The target was a nucleotidyltransferase domain-containing protein from Methanomicrobia, possibly a single domain of it.

Target sequence: MNRKQIAKEFANEVTRMFGNEIENITLFGSVARGEDDTESDIDVLIIWKGDKVEGWDRLEEMAFDIFIRYNALISIKLISPAEYKNMKDFLFMKDVRKEGVVIG

Starting nanobody: QVQLVESGGGLVQPGGSLRLSCAASRSIFSISIMGWYRQAPGKERESVASHSSRGRTHYADSVKGRFTISRDNAKNTVYLQMNSLKPEDTAVYYCTTLGFRGEGSSWGQGTQVTVSS

Computed backbone of the complex, before any changes:
Amino acid sequence: MNRKQIAKEFANEVTRMFGNEIENITLFGSVARGEDDTESDIDVLIIWKGDKVEGWDRLEEMAFDIFIRYNALISIKLISPAEYKNMKDFLFMKDVRKEGVVIG
Amino acid sequence: QVQLVESGGGLVQPGGSLRLSCAASRSIFSISIMGWYRQAPGKERESVASHSSRGRTHYADSVKGRFTISRDNAKNTVYLQMNSLKPEDTAVYYCTTLGFRGEGSSWGQGTQVTVSS
Repeated sequence: MNRKQIAKEFANEVTRMFGNEIENITLFGSVARGEDDTESDIDVLIIWKGDKVEGWDRLEEMAFDIFIRYNALISIKLISPAEYKNMKDFLFMKDVRKEGVVIG
Repeated sequence: QVQLVESGGGLVQPGGSLRLSCAASRSIFSISIMGWYRQAPGKERESVASHSSRGRTHYADSVKGRFTISRDNAKNTVYLQMNSLKPEDTAVYYCTTLGFRGEGSSWGQGTQVTVSS
């Protein structure tokens, strides 16, 4: 299974479990650009409406399930809708805006 | 940025034991996924053992029942207890953070384990 497909499986599982807390899930970075290799992290941005501490805790356990299943690392950027509107200065947001692919 | 330093490698006879340690430069192990990987000469790096932030563990089939990952969050240290060592366990062993709240993975420089009669 390629890394884009793994990212979509992760996003589908996240949406199934936490749909009310998710505004969107966006794949970015080398996987989104098609420049990944077997050791590349899978970079995802999750716009999360819920409590971020609980969000991090739950989502990292789901990323661990993906790691066990596919030996693939999901690297999560977790931000609120308010933070997303104001995130002009974050380096990863350049990649998200330029080549991000919504996957959930 | 987290720095990871492995120690505890060495030369050991088949059937022997070693305990690897991985010290982190910061207090992050309670909120990160940690793992041990190994790489033998001419082979790709492989996952050996991993530890979720909530304490779930996972092991490669080749080491199940012989290796145990554990961590001491107060000391910022992760351990790999390796028992019943075999020549095929010979490799450089790396400690890594496998997911740390948007930081990506970090890797140590590795420690050599050699299992030879």

Residues are numbered sequentially along each chain, not by an antibody scheme. All structures and binding outcomes here were computed, not measured.

The nanobody started out against a helical face of the target. Its I33, S50, S52 and R56 gathered around target F64, while Y37, S50 and L98 met target F67, and H58 met target I68. Binder R54, R56 and R101 formed salt bridges with the helix's acidic D57, E60, E61 and D65. CDR3 also reached the target's L73 and the strand that follows it. Each step edited the incumbent, the best design so far, and was judged against it.

## Step 1: S53K and L98D

In CDR2, S53 hydrogen-bonded to target E61, and in CDR3, L98 lay against target F67 and L73. Replacing both was predicted to destabilize the complex. The variant could not be placed reliably. A carboxylate beside two hydrophobic side chains is a plausible cause, though the lysine may have contributed.

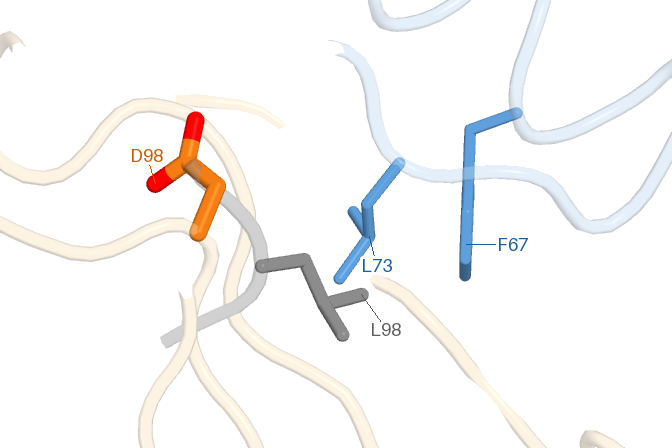
L98D beside target F67 and L73, with the old side chain gray, the new one orange and target residues blue. Throughout, dashed lines are the polar contacts of just the one model drawn; the text goes by what most predictions agree on, which may be fewer bonds.

## Step 2: R54S and R56Y

These CDR2 arginines formed salt bridges, R54 with target D57 and R56 with target E61 and D65. The pair of edits was predicted to be harmful, and no dependable pose emerged. Removing two positive charges from an acidic surface probably cost too much, but their shares could not be separated.

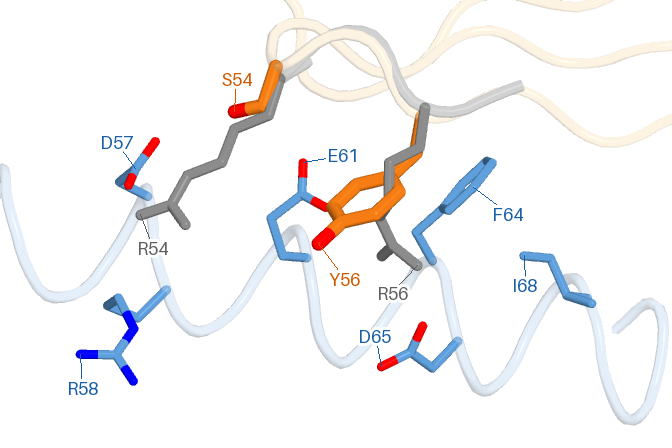
R54S and R56Y laid onto the earlier pose, near target D57, E61, F64 and D65.

## Step 3: I33L

I33 in CDR1 rested against target F64. Leucine was predicted to destabilize the complex, leaving the binder's position uncertain. Since the two residues match in size and hydrophobicity, the fit may have depended on isoleucine's branching close to the backbone.

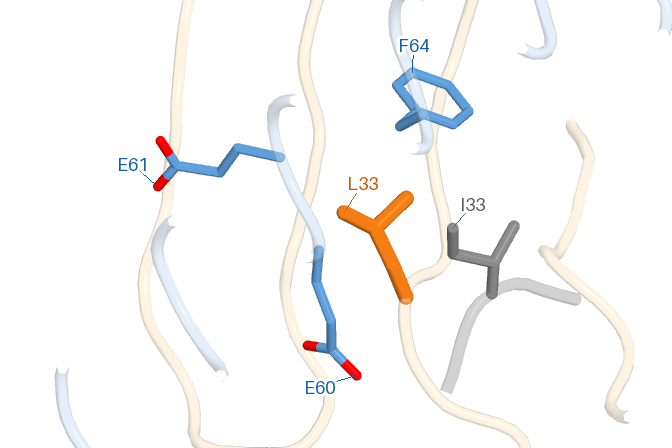
I33L near target E60, E61 and F64.

## Step 4: L98M

Methionine replaced the CDR3 leucine that touched target F67 and L73. The edit was predicted to be harmless, with no real gain, and was not kept. M98 reached the same partners, apparently one hydrophobic chain standing in for another.

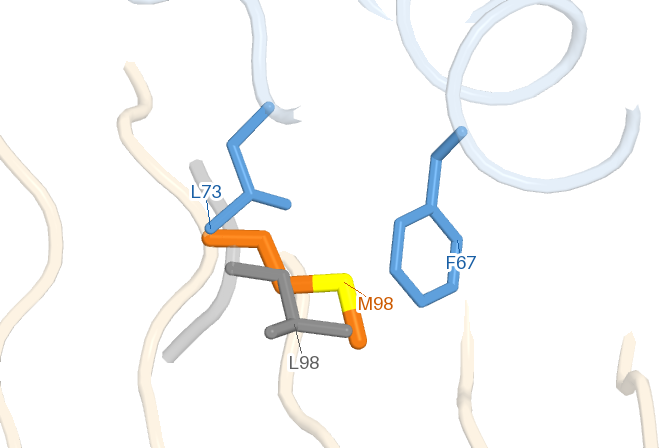
L98M beside target F67 and L73.

## Step 5: G104P and S105N

In CDR3, G104 grazed target D41 and S75, and S105 grazed target D41 and L73. Together the edits were predicted to be harmful. No trustworthy pose was found. Such light contacts explain little, although proline could have restricted the loop's shape.

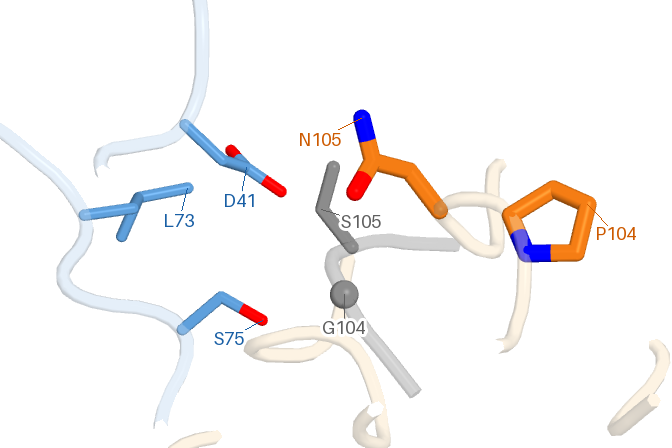
G104P and S105N laid onto the earlier pose, near target D41, L73 and S75.

## Step 6: L98A and E103G

Both edits shortened CDR3 side chains: L98 had contacted target F67 and L73, while E103 only brushed target K77. The combination was predicted to stabilize the complex and became the incumbent.

A98 retained L73, and G103 had no consistent partner. The binder settled differently, bringing I33 against target F67 and F100 against target E60 and A63, while S52 and the backbone bond of R54 let go of target E61. A slimmer, more flexible loop may have let F100 seat better, but neither edit could be credited alone.

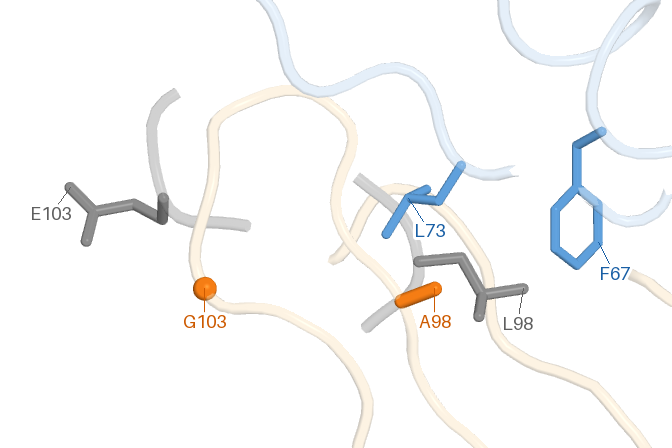
L98A and E103G, with target F67 and L73.

## Step 7: F100E and G102E

CDR3's F100 now lay among target E60, A63, F64 and L73, its backbone hydrogen-bonded to that of target I76. G102 just reached target S75. Two glutamates here were predicted to destabilize the complex severely, and the variant had no reliable placement. Losing the ring and adding negative charge near an acidic helix were both likely liabilities.

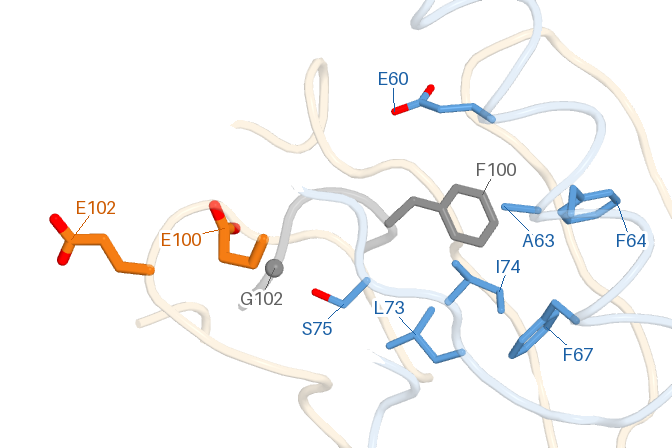
F100E and G102E laid onto the earlier pose, near target E60, A63, F64, L73 and S75.

## Step 8: G104P

This time proline alone replaced G104, which skimmed the target's loop residues D41 and L73. The edit was predicted to be very harmful. Again the pose was unresolved. Proline locks the backbone and removes its amide hydrogen, either of which could have mattered here and in step 5.

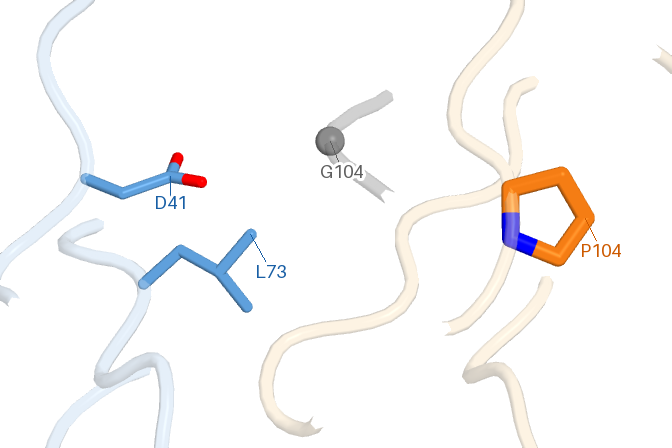
G104P laid onto the earlier pose, near target D41 and L73.

## Step 9: S50L

In the incumbent, S50 of CDR2 touched only target F64. Leucine was predicted to be helpful and was carried forward. L50 contacted both F64 and F67, which lie about a turn apart on the target's helix. A larger nonpolar side chain probably covered these rings better than a small hydroxyl group could.

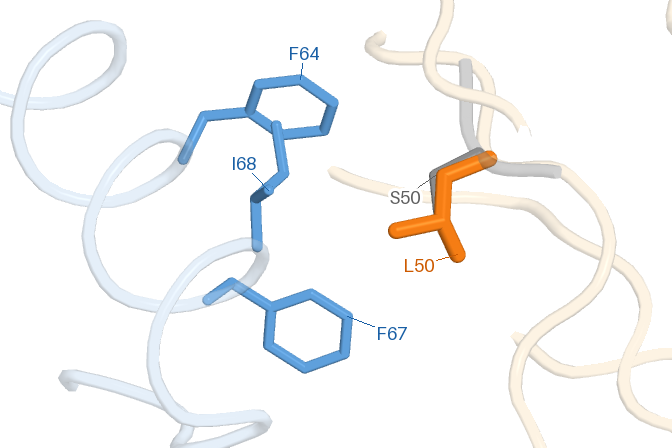
S50L near target F64, F67 and I68.

## Step 10: I31F

I31 in CDR1 had no lasting contact with the target. Phenylalanine was predicted to leave the complex about as stable as before, so the incumbent stood. F31 found no regular partner either, suggesting that this position lay outside the working interface.

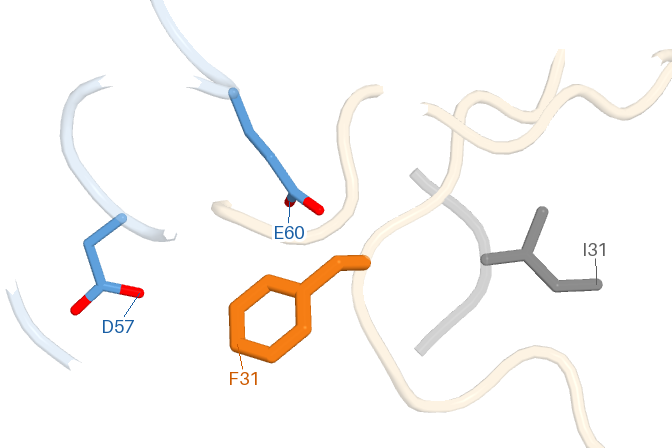
I31F with the old binder laid onto the new pose, near target D57 and E60.

## Step 11: G102S

G102 in CDR3 made only glancing contact with S75 on the target's strand. The prediction was that serine would destabilize the complex. S102 touched S75 just as lightly, so the contacts did not explain the loss. The loop may have needed a backbone shape that glycine adopts more easily.

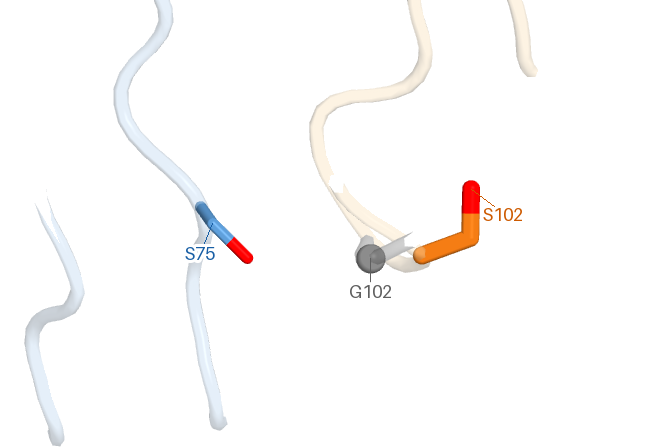
G102S beside target S75.

## Step 12: R101Y

CDR3's R101 lay along target W56 and formed a salt bridge with target E60. Tyrosine was predicted to be very harmful. Y101 kept W56 but lost the bridge, and binder S53 hydrogen-bonded to E60 instead. Neighboring F100 lost target F64, L73 and its backbone bond to I76, suggesting that the arginine had also helped hold the loop in place.

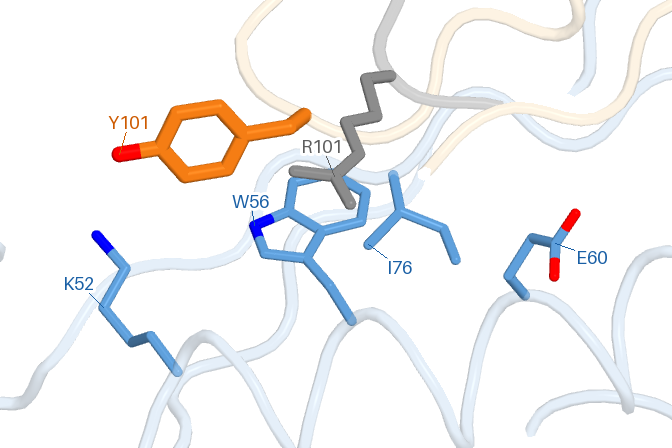
R101Y near target K52, W56, E60 and I76.

## Step 13: R101F

Phenylalanine was next tried in place of the same arginine, with its target partners W56 and E60. It was predicted to destabilize the complex sharply. F101 still met W56, but the binder moved: I33 and S53 engaged target E60, and F100 left target A63, F64 and L73. With or without a hydroxyl, a ring seemed unable to replace the salt bridge.

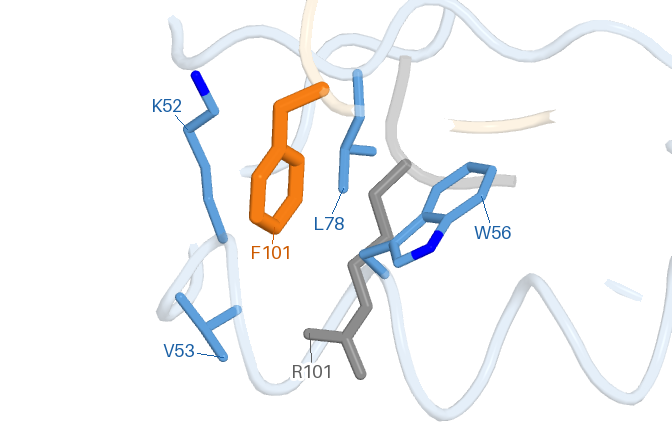
R101F with the old binder laid onto the new pose, near target K52, V53, W56 and L78.

## Step 14: G102P

Proline replaced the CDR3 glycine that brushed target S75. A strongly harmful effect was predicted. P102 grazed target K77 instead, and the binder was repositioned, with I33 losing target F67, Y37 its hydrogen bond to target N71, and F100 target A63. As with serine, the likely problem was giving up glycine's backbone freedom.

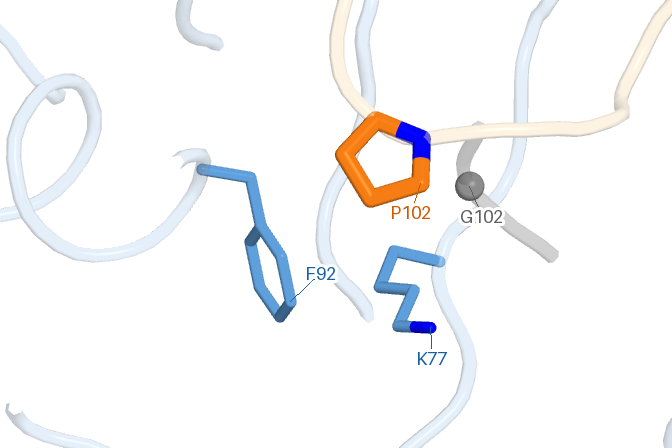
G102P with the old binder laid onto the new pose, near target K77 and F92.

## Step 15: R101K

Lysine preserved the positive charge with which R101 paired with target E60 while lying against target W56. It was predicted to destabilize the complex greatly. K101 kept W56 but made no salt bridge. Charge alone was evidently insufficient, and arginine's longer reach and flat guanidinium group probably let it serve both partners.

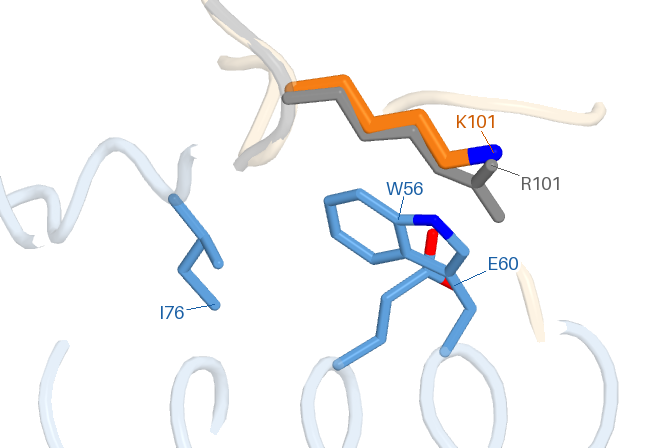
R101K near target W56, E60 and I76.

## Step 16: G99S

G99 in CDR3 lightly touched target L73 and I74. Serine was predicted to stabilize the complex, and this variant became the incumbent. S99 made the same faint contacts, but backbone hydrogen bonds appeared further along the loop, from G102 and G103 to target S75 and from G104 to target D41. The serine probably acted indirectly, favoring a loop shape that lined up with the target.

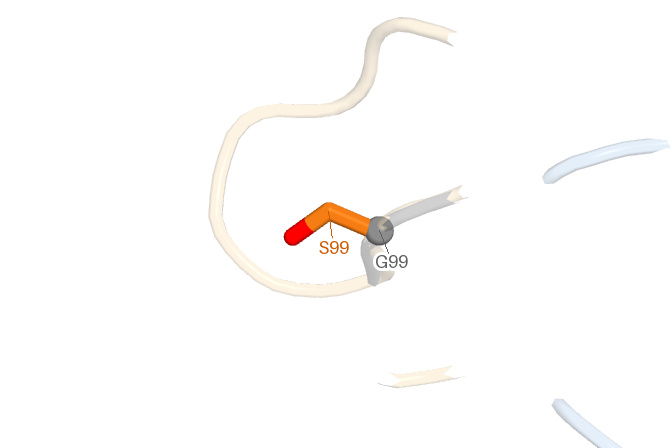
G99S, with no target residue close enough to be drawn.

## Step 17: S99G and G103E

These edits restored two starting CDR3 residues. S99 had skimmed target L73 and I74, and G103 had a backbone hydrogen bond to target S75. The pair was predicted to be very harmful. G99 had no stable contact, and E103 merely grazed target S75 and K77. G104 also lost its bond to target D41, and Y37 its packing against target N71. This fitted a role for both positions in shaping the loop, without isolating either.

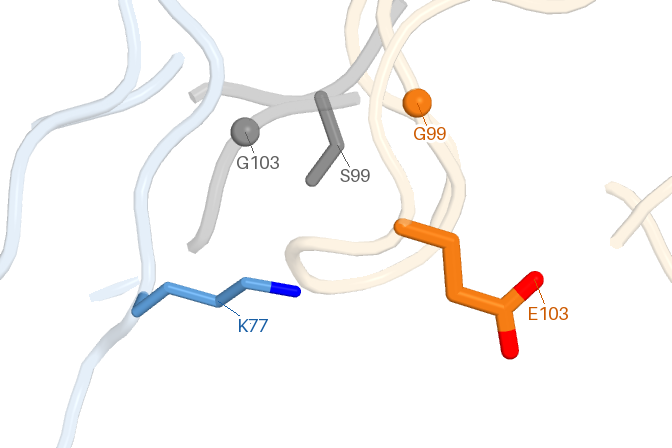
S99G and G103E with the old binder laid onto the new pose, near target K77.

## Step 18: S99G and R101L

S99, in light contact with target L73 and I74, returned to glycine, while leucine replaced R101, the partner of target W56 and E60. A large destabilization of the complex was predicted. G99 brushed the target's strand, and L101 only grazed target W56 and I76. The binder moved, and F100 lost target F64 and L73. This resembled the aromatic replacements of R101, although undoing G99S probably added to the cost.

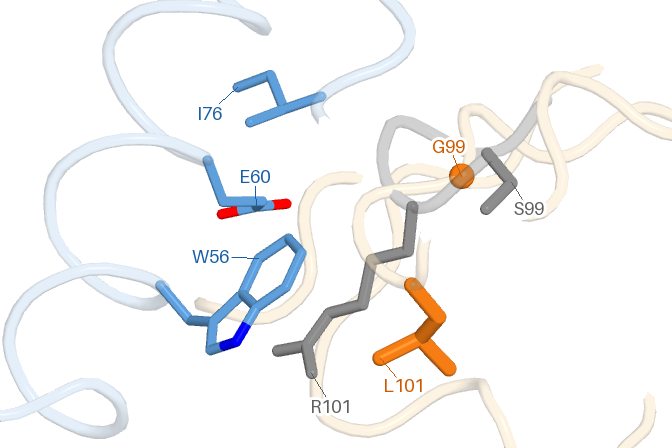
S99G and R101L near target W56, E60 and I76.

## Step 19: S32T and F100L

S32 in CDR1 just touched target E60, while F100 in CDR3 sat among target E60, A63, F64 and L73. The two edits were predicted to be severely harmful. T32 pressed closer to E60, and L100 kept the backbone bond to target I76 but no longer reached F64. Binder Y37 also lost its packing against target N71. Leucine may have underfilled the ring's space, though S32T could not be excluded as a cause.

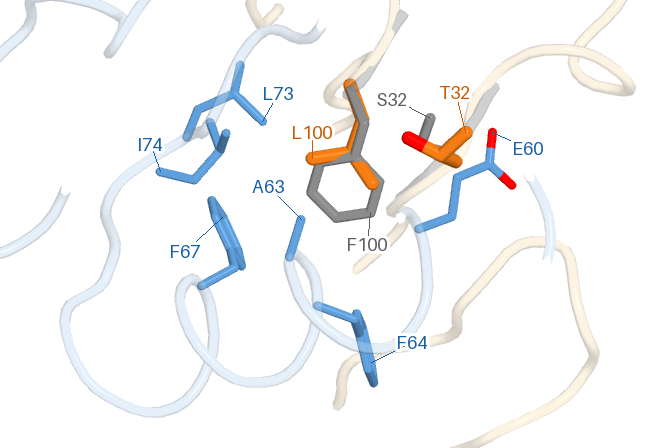
S32T and F100L near target E60, A63, F64, F67 and L73.

## What the predictions favored

The best design came from step 16 and carried S50L, L98A, G99S and E103G. It was predicted to form a far more stable complex than the starting nanobody, with a confidently modelled interface.

Final nanobody: QVQLVESGGGLVQPGGSLRLSCAASRSIFSISIMGWYRQAPGKERESVALHSSRGRTHYADSVKGRFTISRDNAKNTVYLQMNSLKPEDTAVYYCTTASFRGGGSSWGQGTQVTVSS

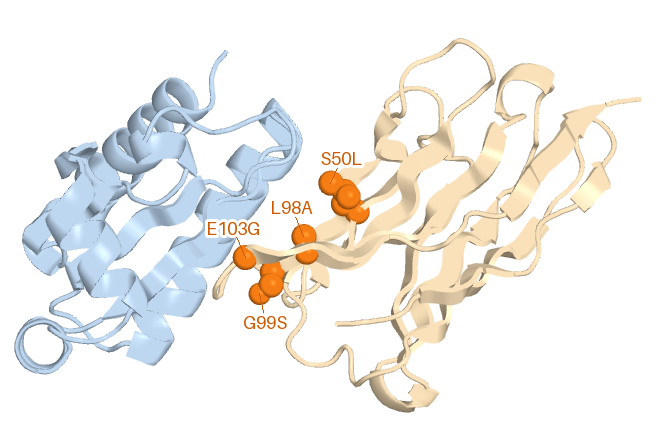
The final complex, with the target pale blue, the binder pale orange and side chains that differ from the start as orange spheres.

The predictions favored hydrophobic cover for target F64 and F67, supplied by isoleucine at binder position 33 and leucine at 50. F100 sat between the target's helix and L73, and both variants replacing it fared badly, though each carried a second edit. On the acidic helix they favored arginines. The evidence was clearest for R101, spanning target W56 and E60, where lysine and aromatics were poor substitutes. R54 and R56, facing target D57, E61 and D65, were tested only together.

Along the target's strand and D41 loop, the predictions favored small CDR3 residues that allowed backbone hydrogen bonds: serine at 99 and glycines at 102 to 104, with alanine at 98 supported only alongside G103. They argued against proline at 102 or 104, even serine at 102, and leucine at 33. Every variant that put an acidic residue into CDR3 was also predicted to bind more weakly, although none tested that change alone.